# Designing an antibody Fv against an HMA domain

Target, an HMA domain-containing protein from Pseudomonadota: MQVFNVEGMSCGHCVRAITQAVQAKDPAASVRVDLAAKEVGVESALTPDQVIALISEEGYGVKLA

Starting Fv: VH: QVQLVQSGAEVKKPGASVKVSCKAFGYTFTDHAIHWVRQAPGQGLEWVGWIAADAGNTKYAQKFQGRVTMTRDTSISTAYMELSRLRSDDTAVYYCARNDAEGDSDWMGVWGQGTMVTVSS VL: DIQMTQSPSSVSASVGDRVTIACRASQDVSTYLNWYQQRPGKAPQLLIYAASTLHSGVPSRFSGSGSGTDFTLTINSLQPEDFATYYCQQTYKLPFTFGGGTKLEIK

Backbone model:
């Protein structure tokens, strides 16, 4: 599982936006969002750089943890 | 006790700007987004936008794009909404509200008392 | 934007009555639908989130139902303190739009 630190995701809508962005590119991906910890966990065939790009396109600050 | 306290009423002329503050108490300010919602006299609720308190990123309703700026100061747990180029139909009560979430659902669980902004033509 | 239409715009009812308020979304919002109560001169207060989940401290005479585009708020055994305006709000996508409100008046 790859873990990312994500800033600006302070809403339940953020969970759906991030999950949908990743799963649009890898439908088999597993996405876990922890709003309190400001973390996103991704199990996917996508590279960390690809995941960062997808989350950044949704308007969030993101880096590999 | 979780609470949002807003700045006092404002009277402005058309063309001016107003900046409303919303100070948070009783919770970790950076854990929640702040929404701004307005209500013209005798009218319904209108979503203006929101700001994530941690990173300061914002989203605005299209009709306010270019006229509204939302900011925050985490050192004093305070959110701000500034509306420029005021016109008479901006007369409304402006509320701040804390975003609460469970799973992927959102609601506005804690509201400020509202700030009346009157724009007299 | 997702338009939220409430009906009726106002309703008169007596204490003890059952009142039903409808909310329709212009597109599918799943269960991402909230209900708020606003008493005169006060800020709105959350009643129901996720279409049917009662917020903590809200009396059990309030209930919500629906999914997709059609939603209902029901007040069983209306009380004098329920005189207020009620708003639905979708939180499916930004902007989080509200219905136009339903004013509940006591006969």

H: and L: mark the binder's heavy and light chains, and target residues have no prefix. Numbering is sequential along each chain. All structures and binding outcomes here are computed predictions, not experimental measurements.

The site centres on the Gly8–Cys11 loop and the helix beginning at Gly12. Initially, CDR-H2 meets the loop and neighbouring Glu7 and Lys38, CDR-H3 covers the start of the helix, and the light chain contacts His13 and Arg16. Each design mutates the incumbent, the best sequence so far.

## Design 1

Problem: What do H:Asp54→Glu and L:Tyr32→Met do together?

Solution: The design ranks worse. In the incumbent, H:Asp54 hydrogen-bonds to the Gly8 backbone and forms a salt bridge with Lys38, while L:Tyr32 rests against Arg16. A longer acid or a missing ring could spoil the fit, but no reliable pose emerges to distinguish them.

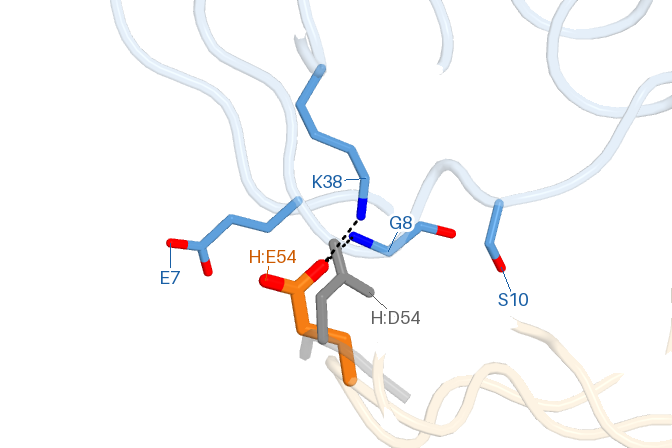
H:Asp54→Glu near Gly8 and Lys38, with the old side chain gray, the new one orange and target residues blue. Each close-up shows one of several predicted models, with close polar atoms joined by dashes; the text counts only contacts that most of the models share.

## Design 2

Problem: How do H:Thr30→Ser and H:Asp106→Tyr fare?

Solution: Predicted affinity decreases sharply, and the binding geometry becomes uncertain. H:Thr30 only grazes the target, whereas H:Asp106 hydrogen-bonds to the Gly12 and His13 backbone. A small carboxylate suits the exposed amides at a helix's beginning, a role tyrosine probably cannot fill.

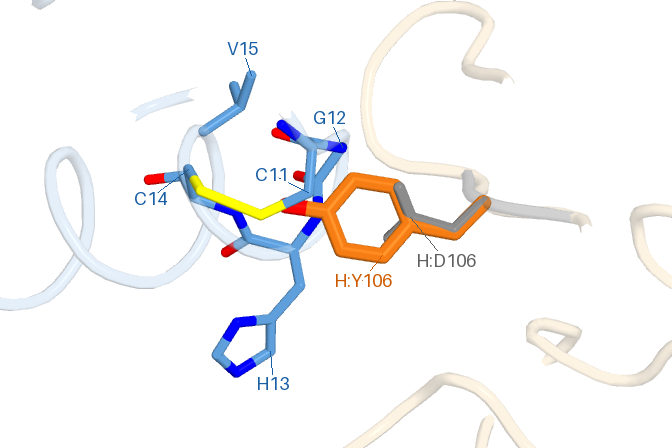
H:Asp106→Tyr, overlaid on the incumbent's pose, near Gly12 and His13.

## Design 3

Problem: What follows from H:Asp54→Asn and L:Tyr92→His?

Solution: They are predicted to destabilize the complex. L:His92 preserves the backbone hydrogen bond to Arg16, but neutral H:Asn54 loses both the Lys38 salt bridge and the Gly8 hydrogen bond. That suggests charge matters here.

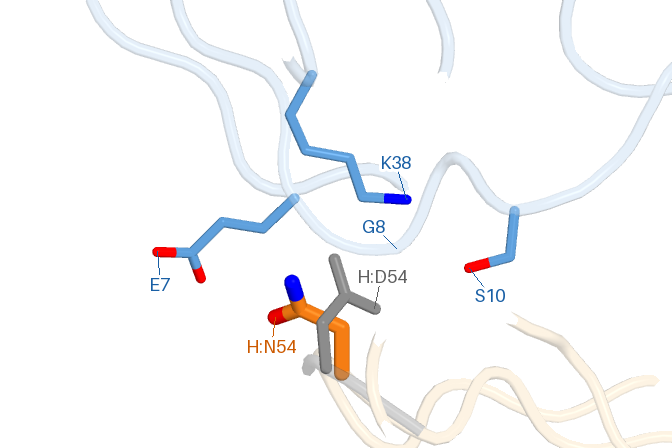
H:Asp54→Asn beside Glu7, Gly8 and Lys38.

## Design 4

Problem: Do H:Ser105→Tyr and L:Lys93→Asn change the ranking?

Solution: It stays about the same, so neither is kept. L:Asn93 gains a hydrogen bond to His13 and H:Asp104 a salt bridge with Arg16, while H:Tyr105 merely brushes Gly12. The added contacts bring no evident benefit.

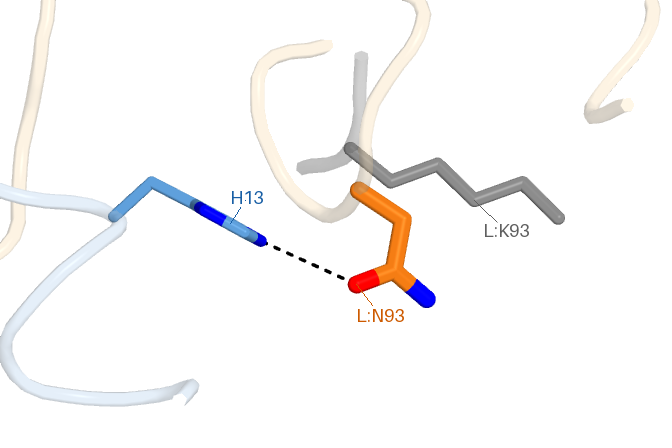
L:Lys93→Asn beside His13.

## Design 5

Problem: What happens with H:Ser105→Thr and H:Asp106→Thr in CDR-H3?

Solution: This design ranks far worse and has no dependable pose. H:Ser105 is peripheral, so the likelier cause is losing the H:Asp106 carboxylate at the helix tip. Threonine is polar, but branched and uncharged.

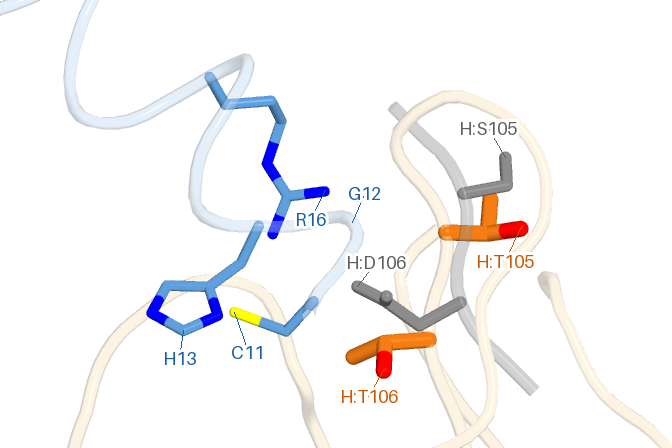
H:Ser105→Thr and H:Asp106→Thr near Gly12, His13 and Arg16.

## Design 6

Problem: How does the complex respond to H:Asp104→Gly and L:Tyr92→Phe?

Solution: Predicted affinity is essentially unchanged, and the incumbent stays. Both positions hydrogen-bond to Arg16 through their backbones, which may explain the tolerance. Glycine gives up packing against Val15 and Arg16, while H:Ala101 gains contact with Cys11.

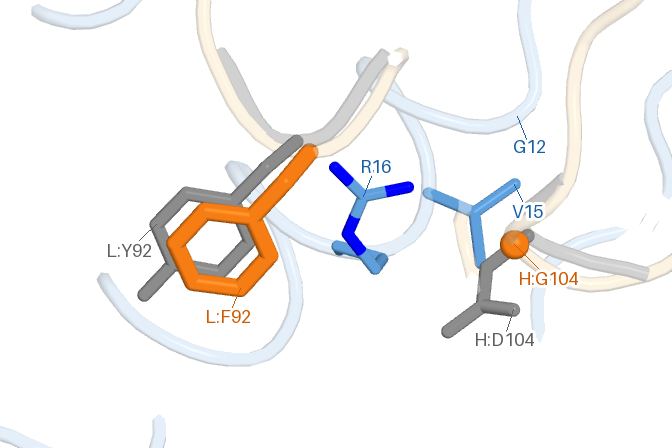
H:Asp104→Gly and L:Tyr92→Phe around Val15 and Arg16.

## Design 7

Problem: Where does a design with H:Asp54→Gln and L:Leu94→Asn rank?

Solution: It ranks worse. Glutamine lacks the charge that pairs with Lys38, and polar asparagine replaces a leucine lying against His13. Either could matter, and the pose is too uncertain to tell.

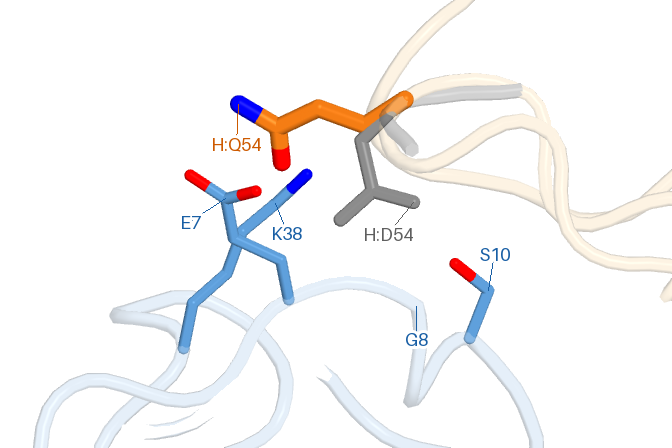
H:Asp54→Gln, overlaid on the incumbent's pose, near Gly8 and Lys38.

## Design 8

Problem: What if H:Asp104→Gly comes with L:Tyr32→Phe?

Solution: The ranking hardly moves, and the starting Fv remains the incumbent. H:Gly104 again holds its backbone bond to Arg16. L:Phe32 still lies against that arginine, suggesting the tyrosine hydroxyl is dispensable.

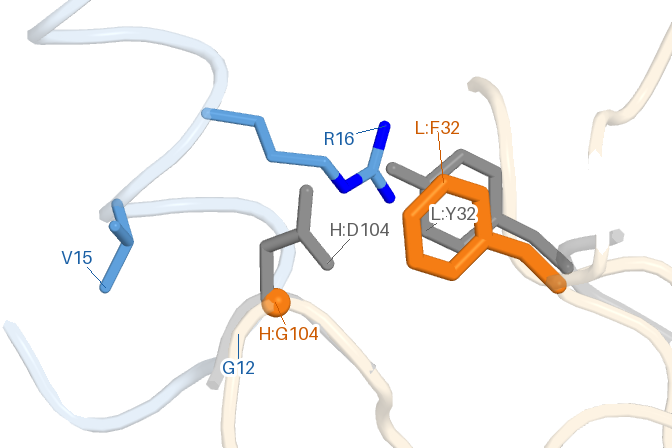
H:Asp104→Gly and L:Tyr32→Phe near Val15 and Arg16.

## Design 9

Problem: What is the effect of H:Ala55→Arg with L:Lys93→Ser?

Solution: Predicted affinity increases, and both mutations carry forward. Alanine reaches only Glu7, whereas the long arginine also contacts Gly8, Tyr60 and Gly61. L:Ser93 scarcely meets the target, but H:Asp104 gains a salt bridge with Arg16, so either region could contribute.

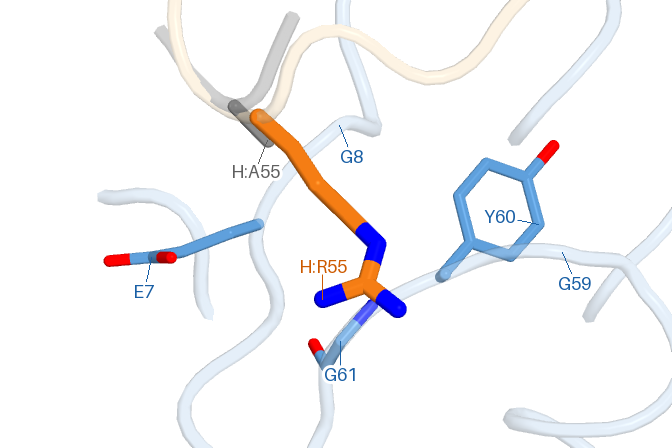
H:Ala55→Arg beside Glu7, Gly8, Tyr60 and Gly61.

## Design 10

Problem: How do H:Ala52→Ser and L:Ser93→Trp affect this incumbent?

Solution: The pair is predicted to destabilize the complex. H:Ser52 loosens alanine's contact with Gly8, while L:Trp93 reaches Ala17. The salt bridges to Lys38 and Arg16 both disappear, perhaps outweighing the new packing.

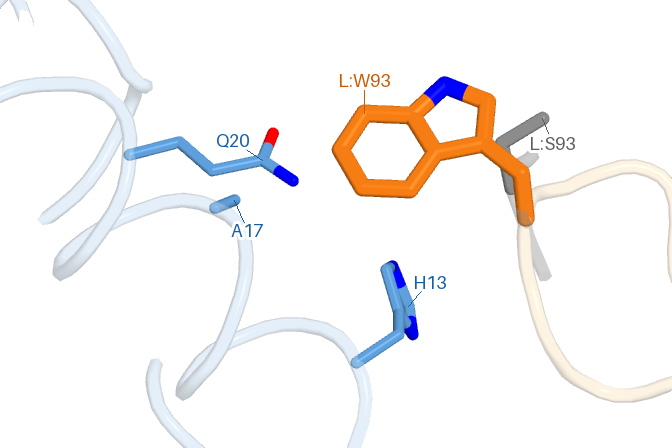
L:Ser93→Trp near His13, Ala17 and Gln20.

## Design 11

Problem: What comes of combining H:Ala52→Tyr, H:Arg55→Ser and L:Tyr92→Arg?

Solution: The combination ranks far worse. H:Tyr52 reaches Tyr60 and L:Arg92 keeps its backbone bond, but H:Ser55 surrenders arginine's broad packing. The H:Asn99 bond to Ser10 and the Arg16 salt bridge also go, possibly because the bulky tyrosine shifts the fit.

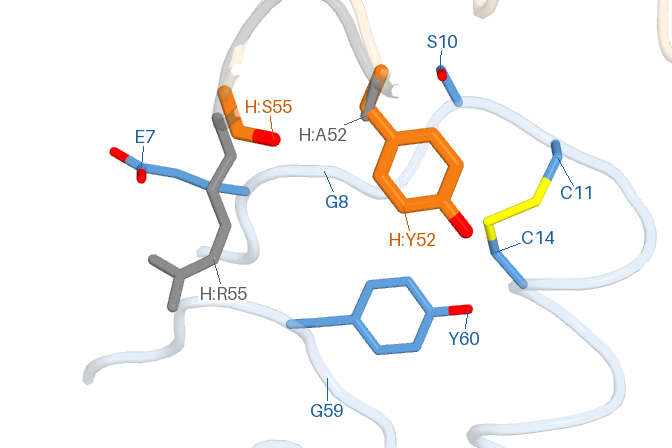
H:Ala52→Tyr and H:Arg55→Ser around Glu7, Gly8 and Tyr60.

## Design 12

Problem: How do H:Ala52→His and H:Ser105→Val fare?

Solution: They are predicted to stabilize the complex, giving a new incumbent. H:His52 lies along Gly8, Ser10 and Cys11, hydrogen-bonding to Ser10 and the Gly8 backbone. Elsewhere, H:Asp31 pairs with Lys38 and H:Ala101 meets Cys11, while H:Asn99 loses its Ser10 bond. Since H:Val105 only skims Gly12, the compact polar ring is the likelier contributor, though it is not tested alone.

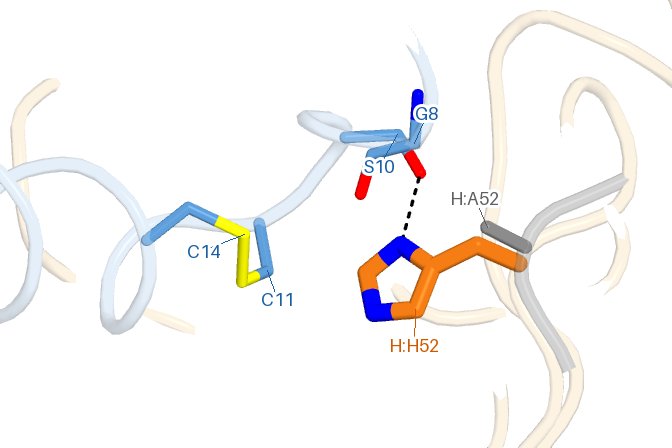
H:Ala52→His beside Gly8, Ser10 and Cys11.

## Design 13

Problem: What do H:Ala33→Leu and H:Val105→Tyr do?

Solution: Predicted affinity decreases greatly. H:Leu33 in CDR-H1 reaches Cys11, but H:His52 loses its Ser10 packing, and H:Thr30 and H:Asp31 lose their bonds to Lys38. Design 4 tolerates H:Tyr105, so crowding by leucine seems more likely.

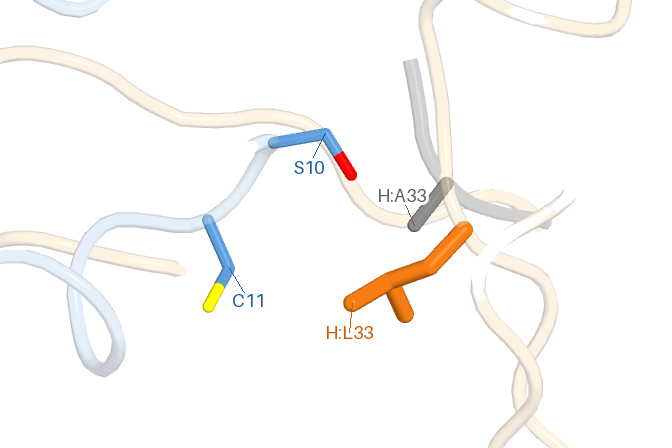
H:Ala33→Leu near Ser10 and Cys11.

## Design 14

Problem: Where do H:Arg55→Ala, H:Ala101→Tyr and L:Tyr92→Asn lead?

Solution: The design ranks better and becomes the incumbent. H:Tyr101 extends alanine's Cys11 contact to Ser10 and Leu35, while H:His52 adds Met9 packing and a bond to the Ser10 backbone. L:Asn92 retains the backbone bond to Arg16. Fuller coverage of the loop may outweigh H:Ala55 reaching only Glu7 and CDR-H1 losing its Lys38 bonds.

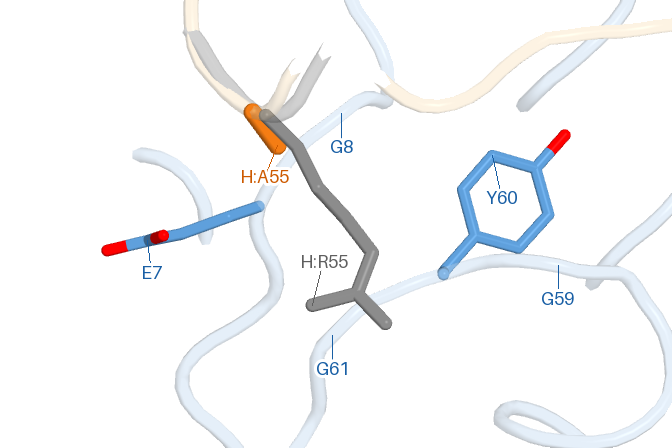
H:Arg55→Ala near Glu7, Gly8 and Tyr60.

## Design 15

Problem: What results from H:Lys59→Asn, H:Tyr101→Phe and L:Thr91→Ile?

Solution: Predicted affinity decreases. H:Phe101 keeps tyrosine's packing partners, and L:Ile91 keeps the backbone bond to Arg16. However, the shorter H:Asn59 loses lysine's hydrogen bond to the Glu58 backbone, and H:His52 leaves Met9. These losses are plausible causes, but no mutation is isolated.

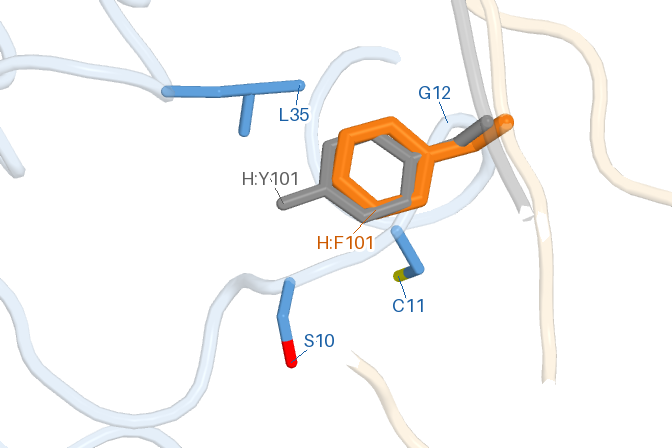
H:Tyr101→Phe beside Ser10, Cys11 and Leu35.

## Design 16

Problem: What happens when H:His52→Ala and H:Val105→Ser restore the starting residues?

Solution: The design ranks far worse. H:Ala52 contacts only Gly8, without histidine's hydrogen bonds, and H:Asn57 loses its Gly8 packing. H:Ser105 is as marginal as valine, which again points toward histidine.

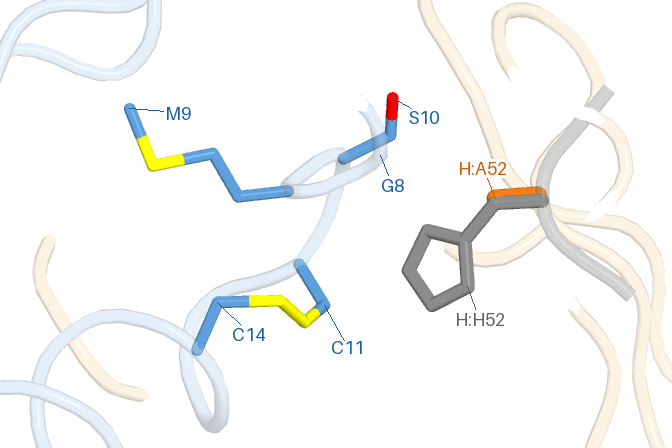
H:His52→Ala alongside Gly8, Met9, Ser10 and Cys11.

## Design 17

Problem: How do H:Asp106→Asn and L:Ser93→Leu compare with the incumbent?

Solution: They are predicted to destabilize the complex severely, leaving no trustworthy pose. L:Ser93 has little contact to lose. Asparagine resembles aspartate in shape, so the result suggests that the helix tip at Gly12 and His13 favors a negative charge.

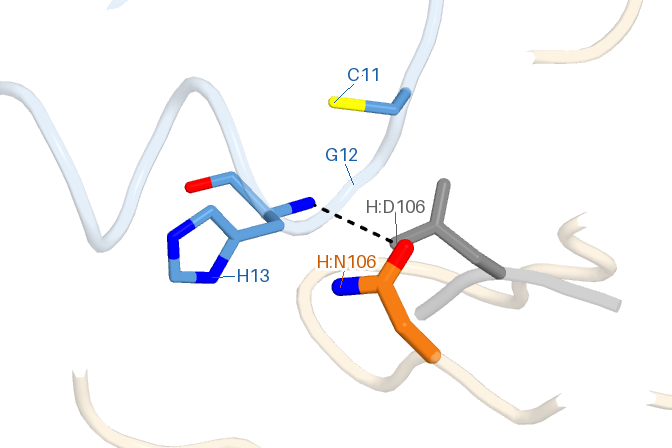
H:Asp106→Asn near Cys11, Gly12 and His13.

## Design 18

Problem: What is the effect of H:His52→Leu, H:Tyr101→Asn and H:Asp104→Gln?

Solution: Predicted affinity decreases steeply. Leucine cannot make histidine's side-chain hydrogen bonds, H:Asn101 retains only Cys11, and H:Asn57 loses its hold on Gly8. H:Gln104 preserves aspartate's contacts, so the damage probably lies along the target loop.

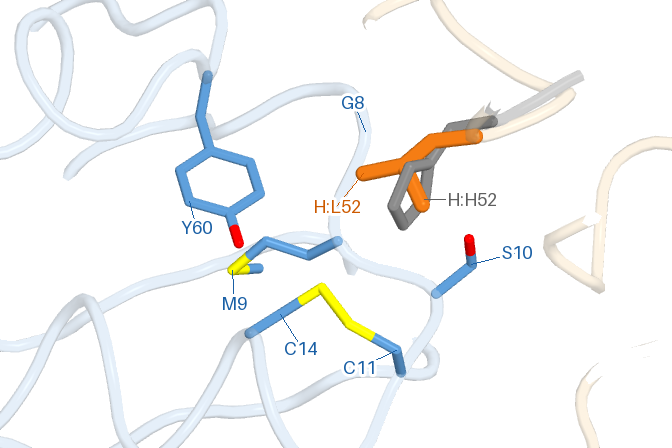
H:His52→Leu near Gly8, Ser10, Cys11 and Tyr60.

## What this target wants

Design 14 is the overall best: VH: QVQLVQSGAEVKKPGASVKVSCKAFGYTFTDHAIHWVRQAPGQGLEWVGWIHADAGNTKYAQKFQGRVTMTRDTSISTAYMELSRLRSDDTAVYYCARNDYEGDVDWMGVWGQGTMVTVSS VL: DIQMTQSPSSVSASVGDRVTIACRASQDVSTYLNWYQQRPGKAPQLLIYAASTLHSGVPSRFSGSGSGTDFTLTINSLQPEDFATYYCQQTNSLPFTFGGGTKLEIK

It carries H:Ala52→His, H:Ala101→Tyr, H:Ser105→Val, L:Tyr92→Asn and L:Lys93→Ser. It ranks far better than the start and has a confidently predicted interface.

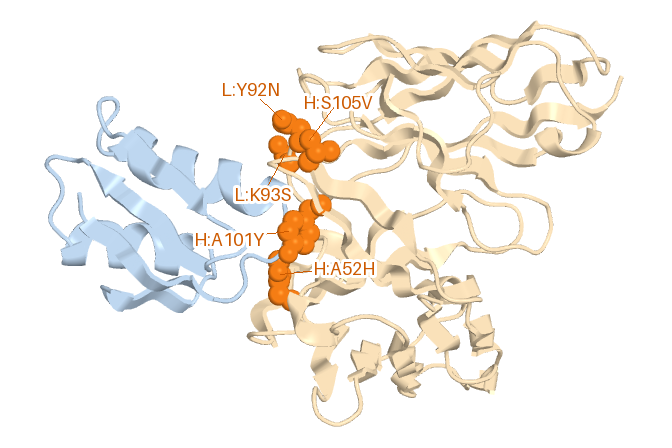
The final complex, with the target pale blue, the binder pale orange and side chains that differ from the start as orange spheres.

Because mutations come in groups, individual roles remain inferences. The predictions favor H:Asp106 at the helix tip, H:Asp54 beside Lys38, H:His52 hydrogen-bonding along the Gly8–Cys11 loop, and an aromatic ring such as H:Tyr101 reaching Leu35. Around these, they favor keeping H:Trp50 on Cys11, H:Asn57 and H:Lys59 bonded to target backbone, L:Leu94 and L:Phe96 against His13, and a ring at L:32 against Arg16.

H:104 and L:92 bond through their backbones and appear more tolerant. The changes to avoid are replacing H:Asp106 or H:Asp54, even with similar residues, giving up H:His52, and adding bulk at H:33.